User: How can a helical minibinder cover a site that mixes greasy side chains, exposed backbone and charges? The target is a bacterial DUF779 domain-containing protein.

Target: MDLRFTDRARTLLAEIRAENPSDTLVILVGGGCCENTAPILMKNFRVGRGDRLMGEAEGVGVYASTDVYPLIEGTPSVIDVTDGAGAGSFSLEVRRGVRLTLRPFRGSPAP

Starting binder: SEREIQALIKRYARKAFRAARRGDYKEVDRIFARAHDILIKRFGVSEDEADTYLSEKYQAVRELQ

Expert: It has to fit nonpolar surfaces together while giving buried polar groups partners to replace water. The binder's second helix meets target loops, including G88 to F90, while its third crosses the strand around target M42. All structures and binding effects here are computed, not measured. Each round mutates the parent sequence, the best binder so far.

User: What does A33D+H36R+T52N+S55T do?

Expert: Predicted affinity decreases sharply, and no reliable pose emerges. Binder A33 lies against target G88 and S89, and S55 hydrogen-bonds to target K43's backbone. Added charge or branching may fit poorly there, but the mutations cannot be separated.

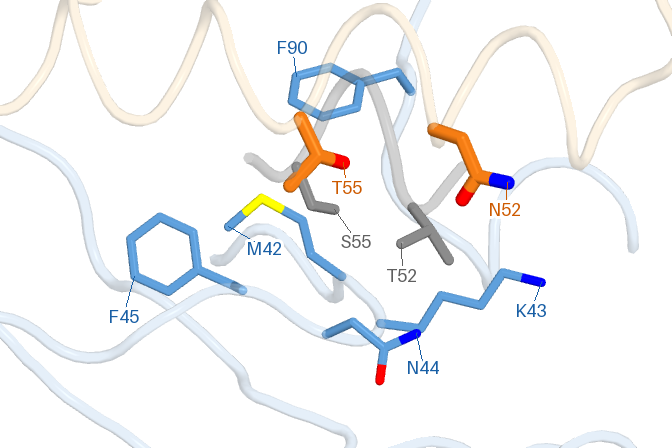
S55T and T52N near target K43, N44 and F45, with old side chains gray, new ones orange and target residues blue. The close-ups each come from a single predicted structure, whose polar contacts are dashed; the text follows the consensus of the predictions, so the two can differ.

User: And D29T+A33F?

Expert: The pair is expected to reduce affinity greatly, leaving the pose uncertain. Binder D29 hydrogen-bonds to target S89 and the F90 backbone and pairs with target R99. Threonine lacks that charge, and phenylalanine may crowd the loop.

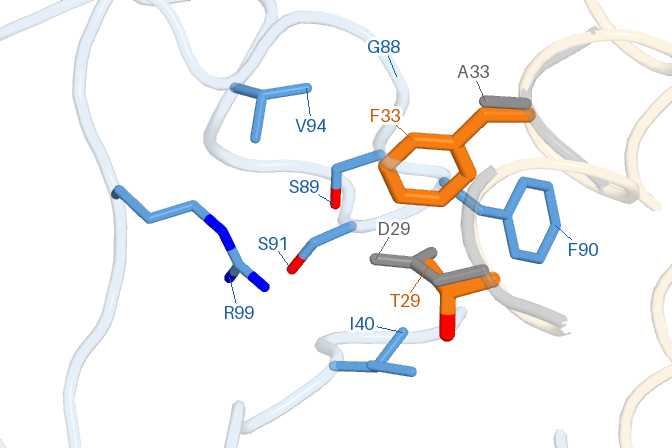
D29T and A33F, overlaid on the parent pose, near target G88, S89 and R99.

User: What about A33T+E47Y+L54F+R62L?

Expert: Predicted affinity falls steeply, without a trustworthy pose. Binder E47 and R62 lose the charges that pair with target R95 and target D51, and a ring replaces the leucine against target F90. Any of these, or A33T, could be responsible.

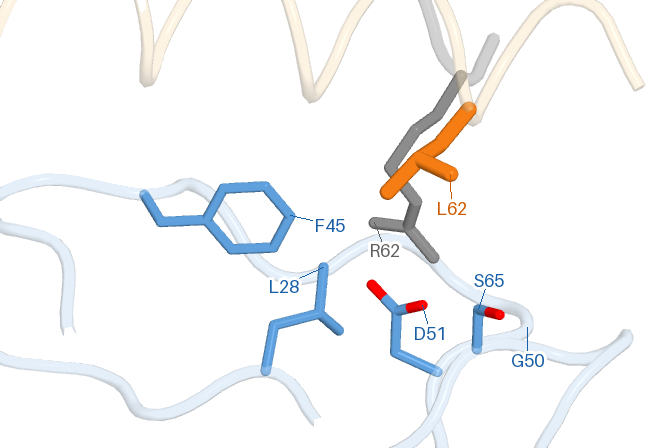
R62L near target L28, F45 and D51.

User: D51G alone?

Expert: A large decrease in affinity is predicted, with no dependable pose. Binder D51 forms salt bridges with target K43 and R95 and touches L92. Glycine gives up those side-chain contacts and may also loosen the third helix.

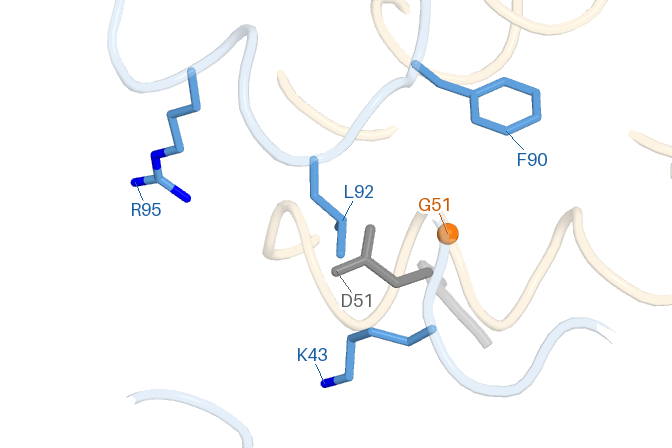
D51G near target K43, L92 and R95.

User: How does Y25H+K26N+D29F+A33R fare?

Expert: Predicted affinity decreases heavily, and placement is unresolved. Binder Y25 and K26 normally touch target G31 and N36. The greater cost may be losing D29's polar bonds or squeezing arginine into alanine's space.

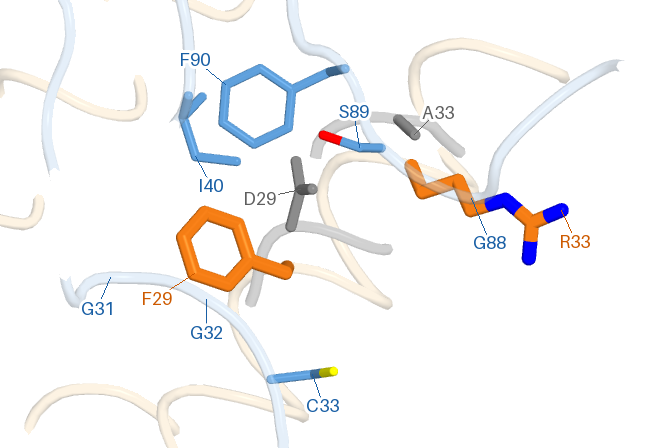
D29F and A33R near target I40, S89 and F90.

User: And A33N+D48Y+D51E+S55L?

Expert: These are expected to reduce affinity substantially, with no credible pose. Binder D48 and D51 both pair with target K43; one loses its charge and the other lengthens, possibly disturbing that arrangement.

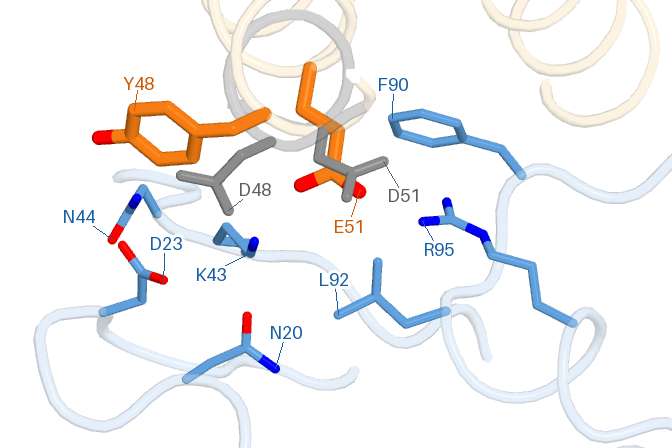
D51E and D48Y, overlaid on the parent pose, near target K43 and R95.

User: What happens with S55L+Q59H?

Expert: Predicted affinity drops a long way, and the pose is doubtful. Binder S55 and Q59 hydrogen-bond to the backbone of target K43 and R46. Leucine has no hydroxyl, and histidine may not match glutamine's reach.

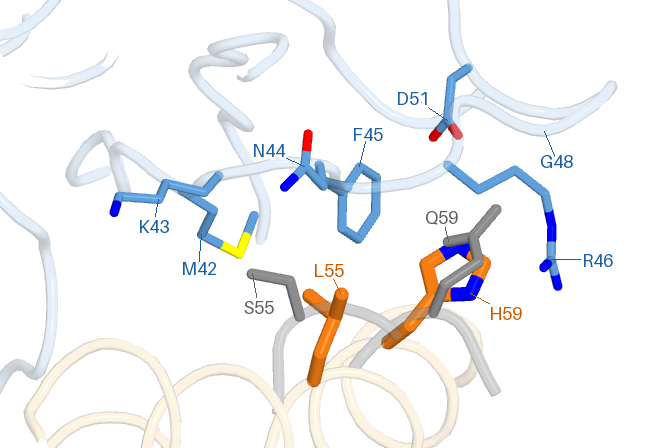
S55L and Q59H near target K43, F45 and R46.

User: R30V+S55Y?

Expert: Predicted affinity decreases. Binder V30 lacks arginine's contact with target G88, while Y55 trades serine's backbone bond for packing against target M42 and F90. The binder shifts and D29 loses its hydrogen bonds, which new salt bridges elsewhere apparently fail to offset.

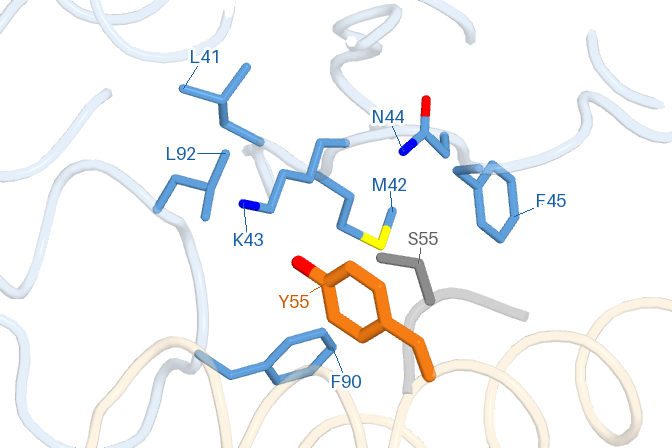
S55Y near target M42, K43 and F90.

User: What about R30A+Y58M?

Expert: Predicted affinity is essentially unchanged, so the parent sequence stays. Binder A30 only grazes target G88. Y58 covers target L28, I40 and M42, whereas methionine reaches M42, F45 and F90, suggesting that a flexible nonpolar chain can substitute.

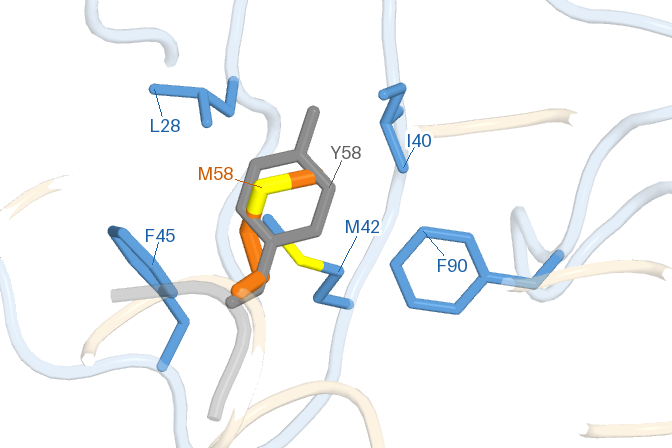
Y58M near target L28, M42, F45 and F90.

User: And K26R?

Expert: No real change in affinity is expected, and it is not kept. The binder's lysine rests on target N36; arginine merely brushes E35 and N36, so this contact probably matters little.

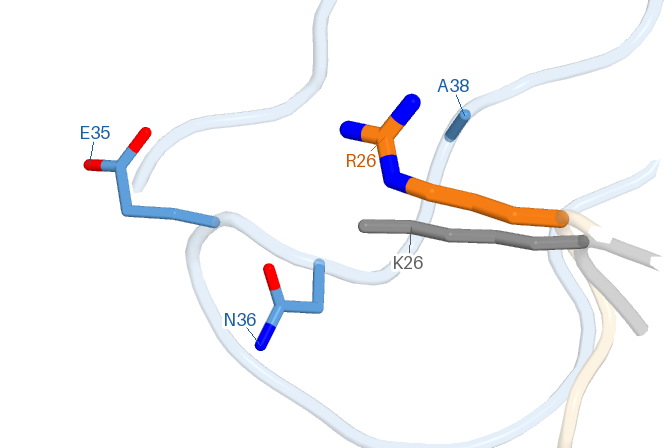
K26R near target E35 and N36.

User: What does Y58I do?

Expert: It is expected to reduce affinity severely. Isoleucine contacts target C33, M42, F45 and F90 instead of reaching L28 and I40. The pose moves and binder D29 loses its hydrogen bonds. Since methionine is tolerated alongside R30A, isoleucine's short, branched shape is the likely problem.

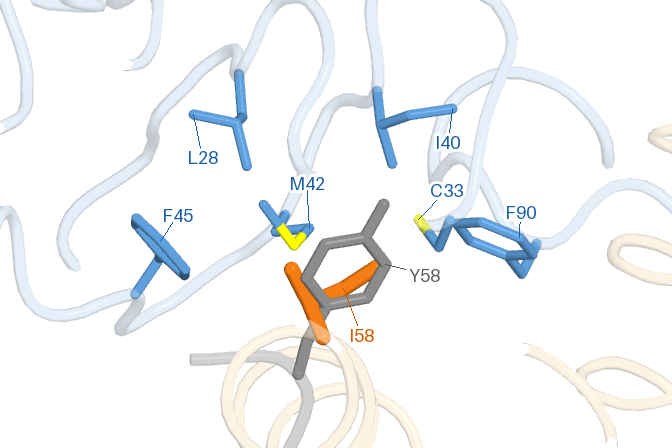
Y58I near target L28, I40, M42 and F90.

User: K26R+A33S+E47S+D51H?

Expert: Predicted affinity holds about level, and the parent sequence remains. Binder S33 adds hydrogen bonds to the backbone of target G88 and F90, and H51 to that of K43 and F90. These may compensate for the salt bridges lost at 47 and 51 and for D29's hydrogen bonds, which disappear as the pose shifts.

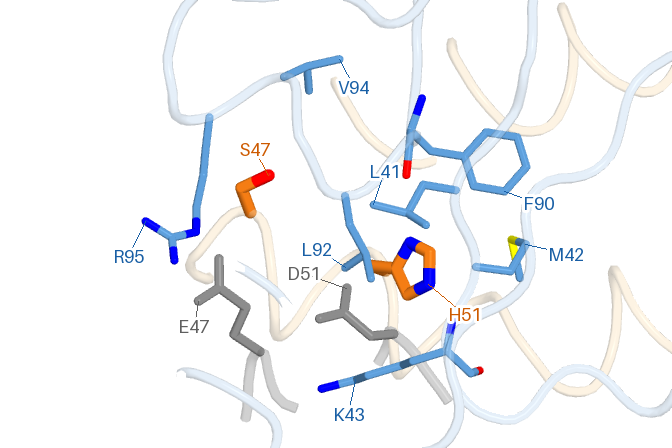
D51H and E47S near target K43, F90 and R95.

User: How about L54V?

Expert: Predicted affinity increases, and V54 enters the parent sequence. Like leucine, valine touches target F90. Binder D29 now also meets that ring, and R30 gains a backbone-to-backbone hydrogen bond with target G88, although H36 and T52 lose contacts. The smaller side chain may let the loop settle better.

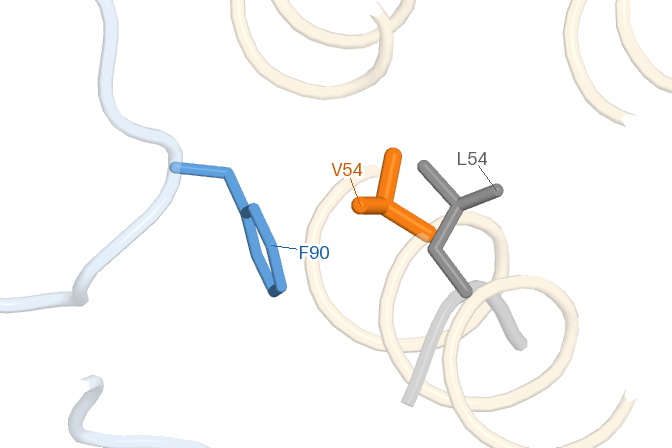
L54V beside target F90.

User: And Y58S+Q59D?

Expert: Predicted affinity decreases drastically, with no convincing pose. Serine is probably too small to cover the target's nonpolar patch, and aspartate cannot donate a hydrogen bond to target R46's backbone as glutamine can.

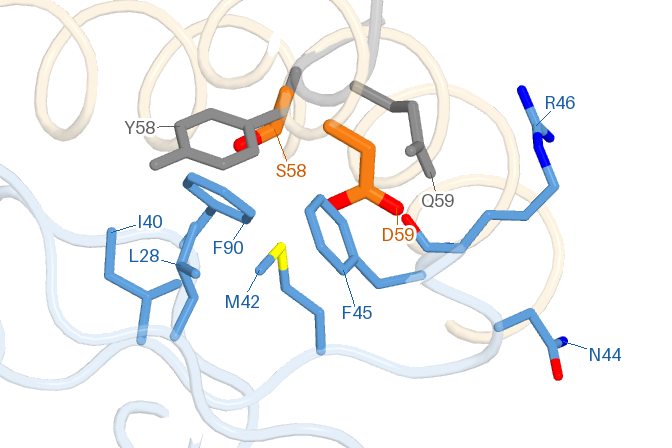
Y58S and Q59D, overlaid on the parent pose, near target M42, F45 and R46.

User: What about D29E+E47Q+D48S+E56Q?

Expert: This set is expected to enhance affinity and is carried forward. Binder E29 keeps the bonds to target S89 and R99 but loses the one to F90's backbone. Q47 touches target R95 without a salt bridge, and Q56 skims target N44. S48 hydrogen-bonds to target K43 in place of a salt bridge, perhaps relieving repulsion from target D23. No single mutation can take the credit.

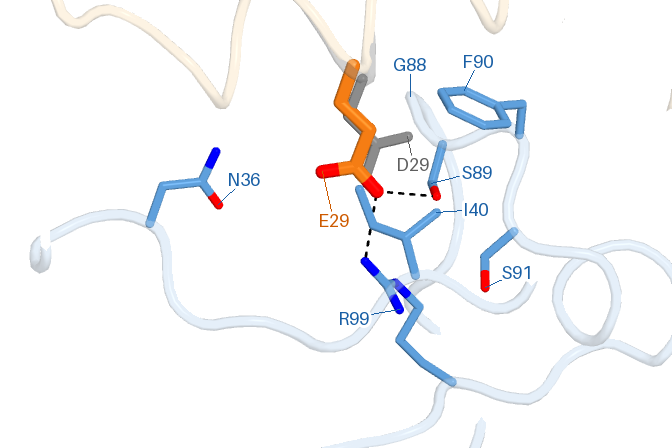
D29E near target S89, F90 and R99.

User: A33I+Q47K+Y58W+R62N?

Expert: Predicted affinity plunges, and no pose is well supported. Lysine brings positive charge toward target R95, asparagine forfeits the salt bridge with target D51, and isoleucine and tryptophan may overfill their spaces.

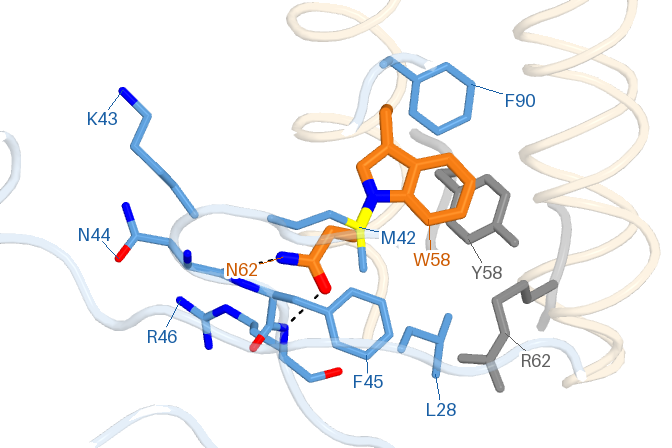
Y58W and R62N near target L28, M42 and F45.

User: What does D51E do by itself?

Expert: It is expected to reduce affinity greatly. Glutamate retains both salt bridges, to target K43 and R95, yet binder R30 and S55 lose hydrogen bonds to the backbone of target G88 and F45. The extra length may strain the surrounding fit.

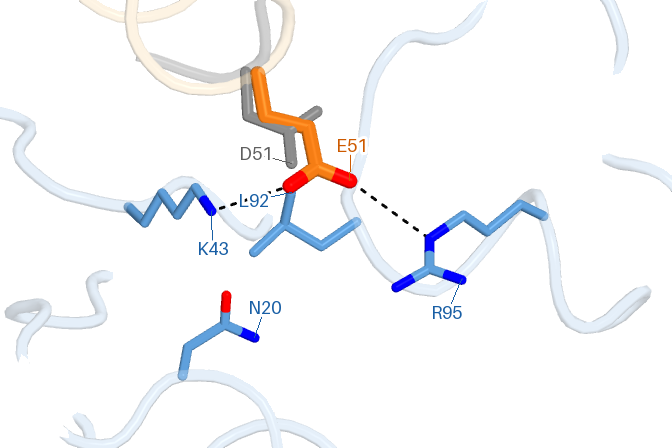
D51E near target K43, L92 and R95.

User: And Y53R+L64A?

Expert: Predicted affinity increases, and both join the parent sequence. Neither third-helix position contacts the target steadily, before or after, so contacts do not explain the gain.

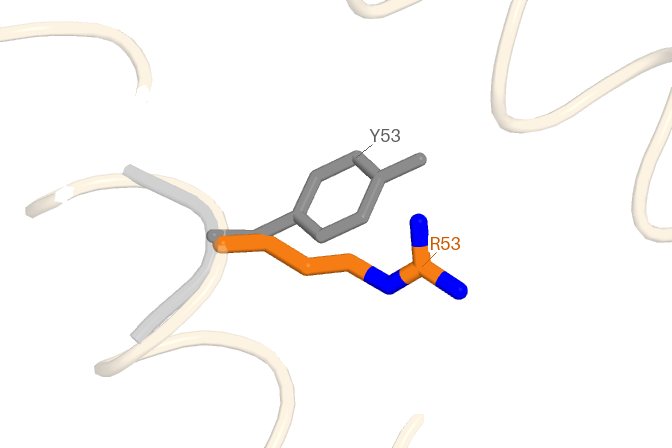
Y53R, with no target residue near enough to draw.

User: How does E29K+A33G+S55E+R62M fare?

Expert: A steep decrease in affinity is predicted, without a reliable pose. Lysine puts a like charge by target R99, glycine may weaken the helix, glutamate cannot donate serine's hydrogen bond, and methionine cannot form a salt bridge with target D51.

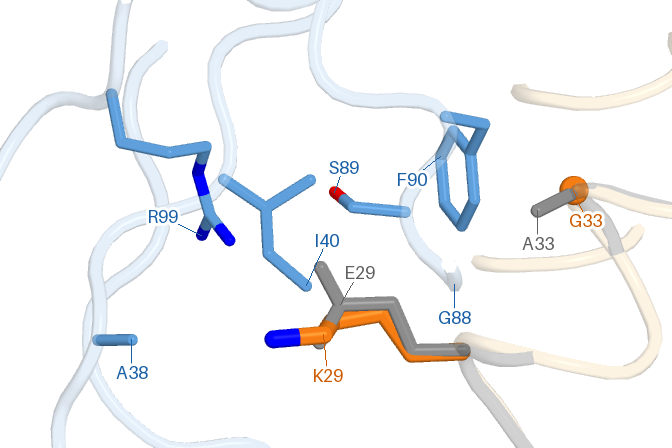
E29K and A33G, overlaid on the parent pose, near target G88, S89 and R99.

User: Which design comes out best?

Expert: The one carrying D29E+E47Q+D48S+Y53R+L54V+E56Q+L64A. Its predicted affinity is far above the starting binder's, and its interface is modelled confidently.

Final binder: SEREIQALIKRYARKAFRAARRGDYKEVERIFARAHDILIKRFGVSQSEADTRVSQKYQAVREAQ

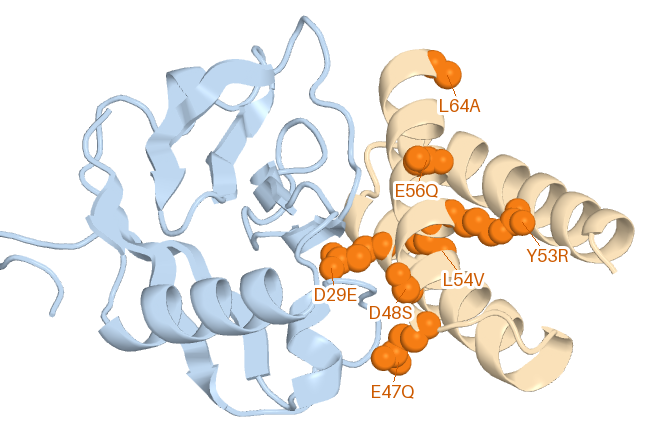
The final complex, with the target pale blue, the binder pale orange and mutated side chains as orange spheres.

User: What does this target want from a binder?

Expert: The predictions favor a nonpolar center ringed by closely fitted polar groups. Binder 58 suits tyrosine, or possibly methionine, over the target patch around M42, and 54 suits valine against target F90. Aspartate at binder 51 bridges target K43 and R95; histidine is tolerated in one combination.

Evidence from combined mutations is less certain, but favors an acid at binder 29 for target R99, alanine or serine at 33, and neutral polar residues at 47 and 48. It also supports keeping binder S55 and Q59 for the target's backbone, and R62 for target D51.

The clearest things to avoid are glycine or glutamate at binder 51 and isoleucine at 58. Bulk at 33 or 55 is also suspect. Preserving charge or greasiness is not enough here, because length and shape appear to matter too.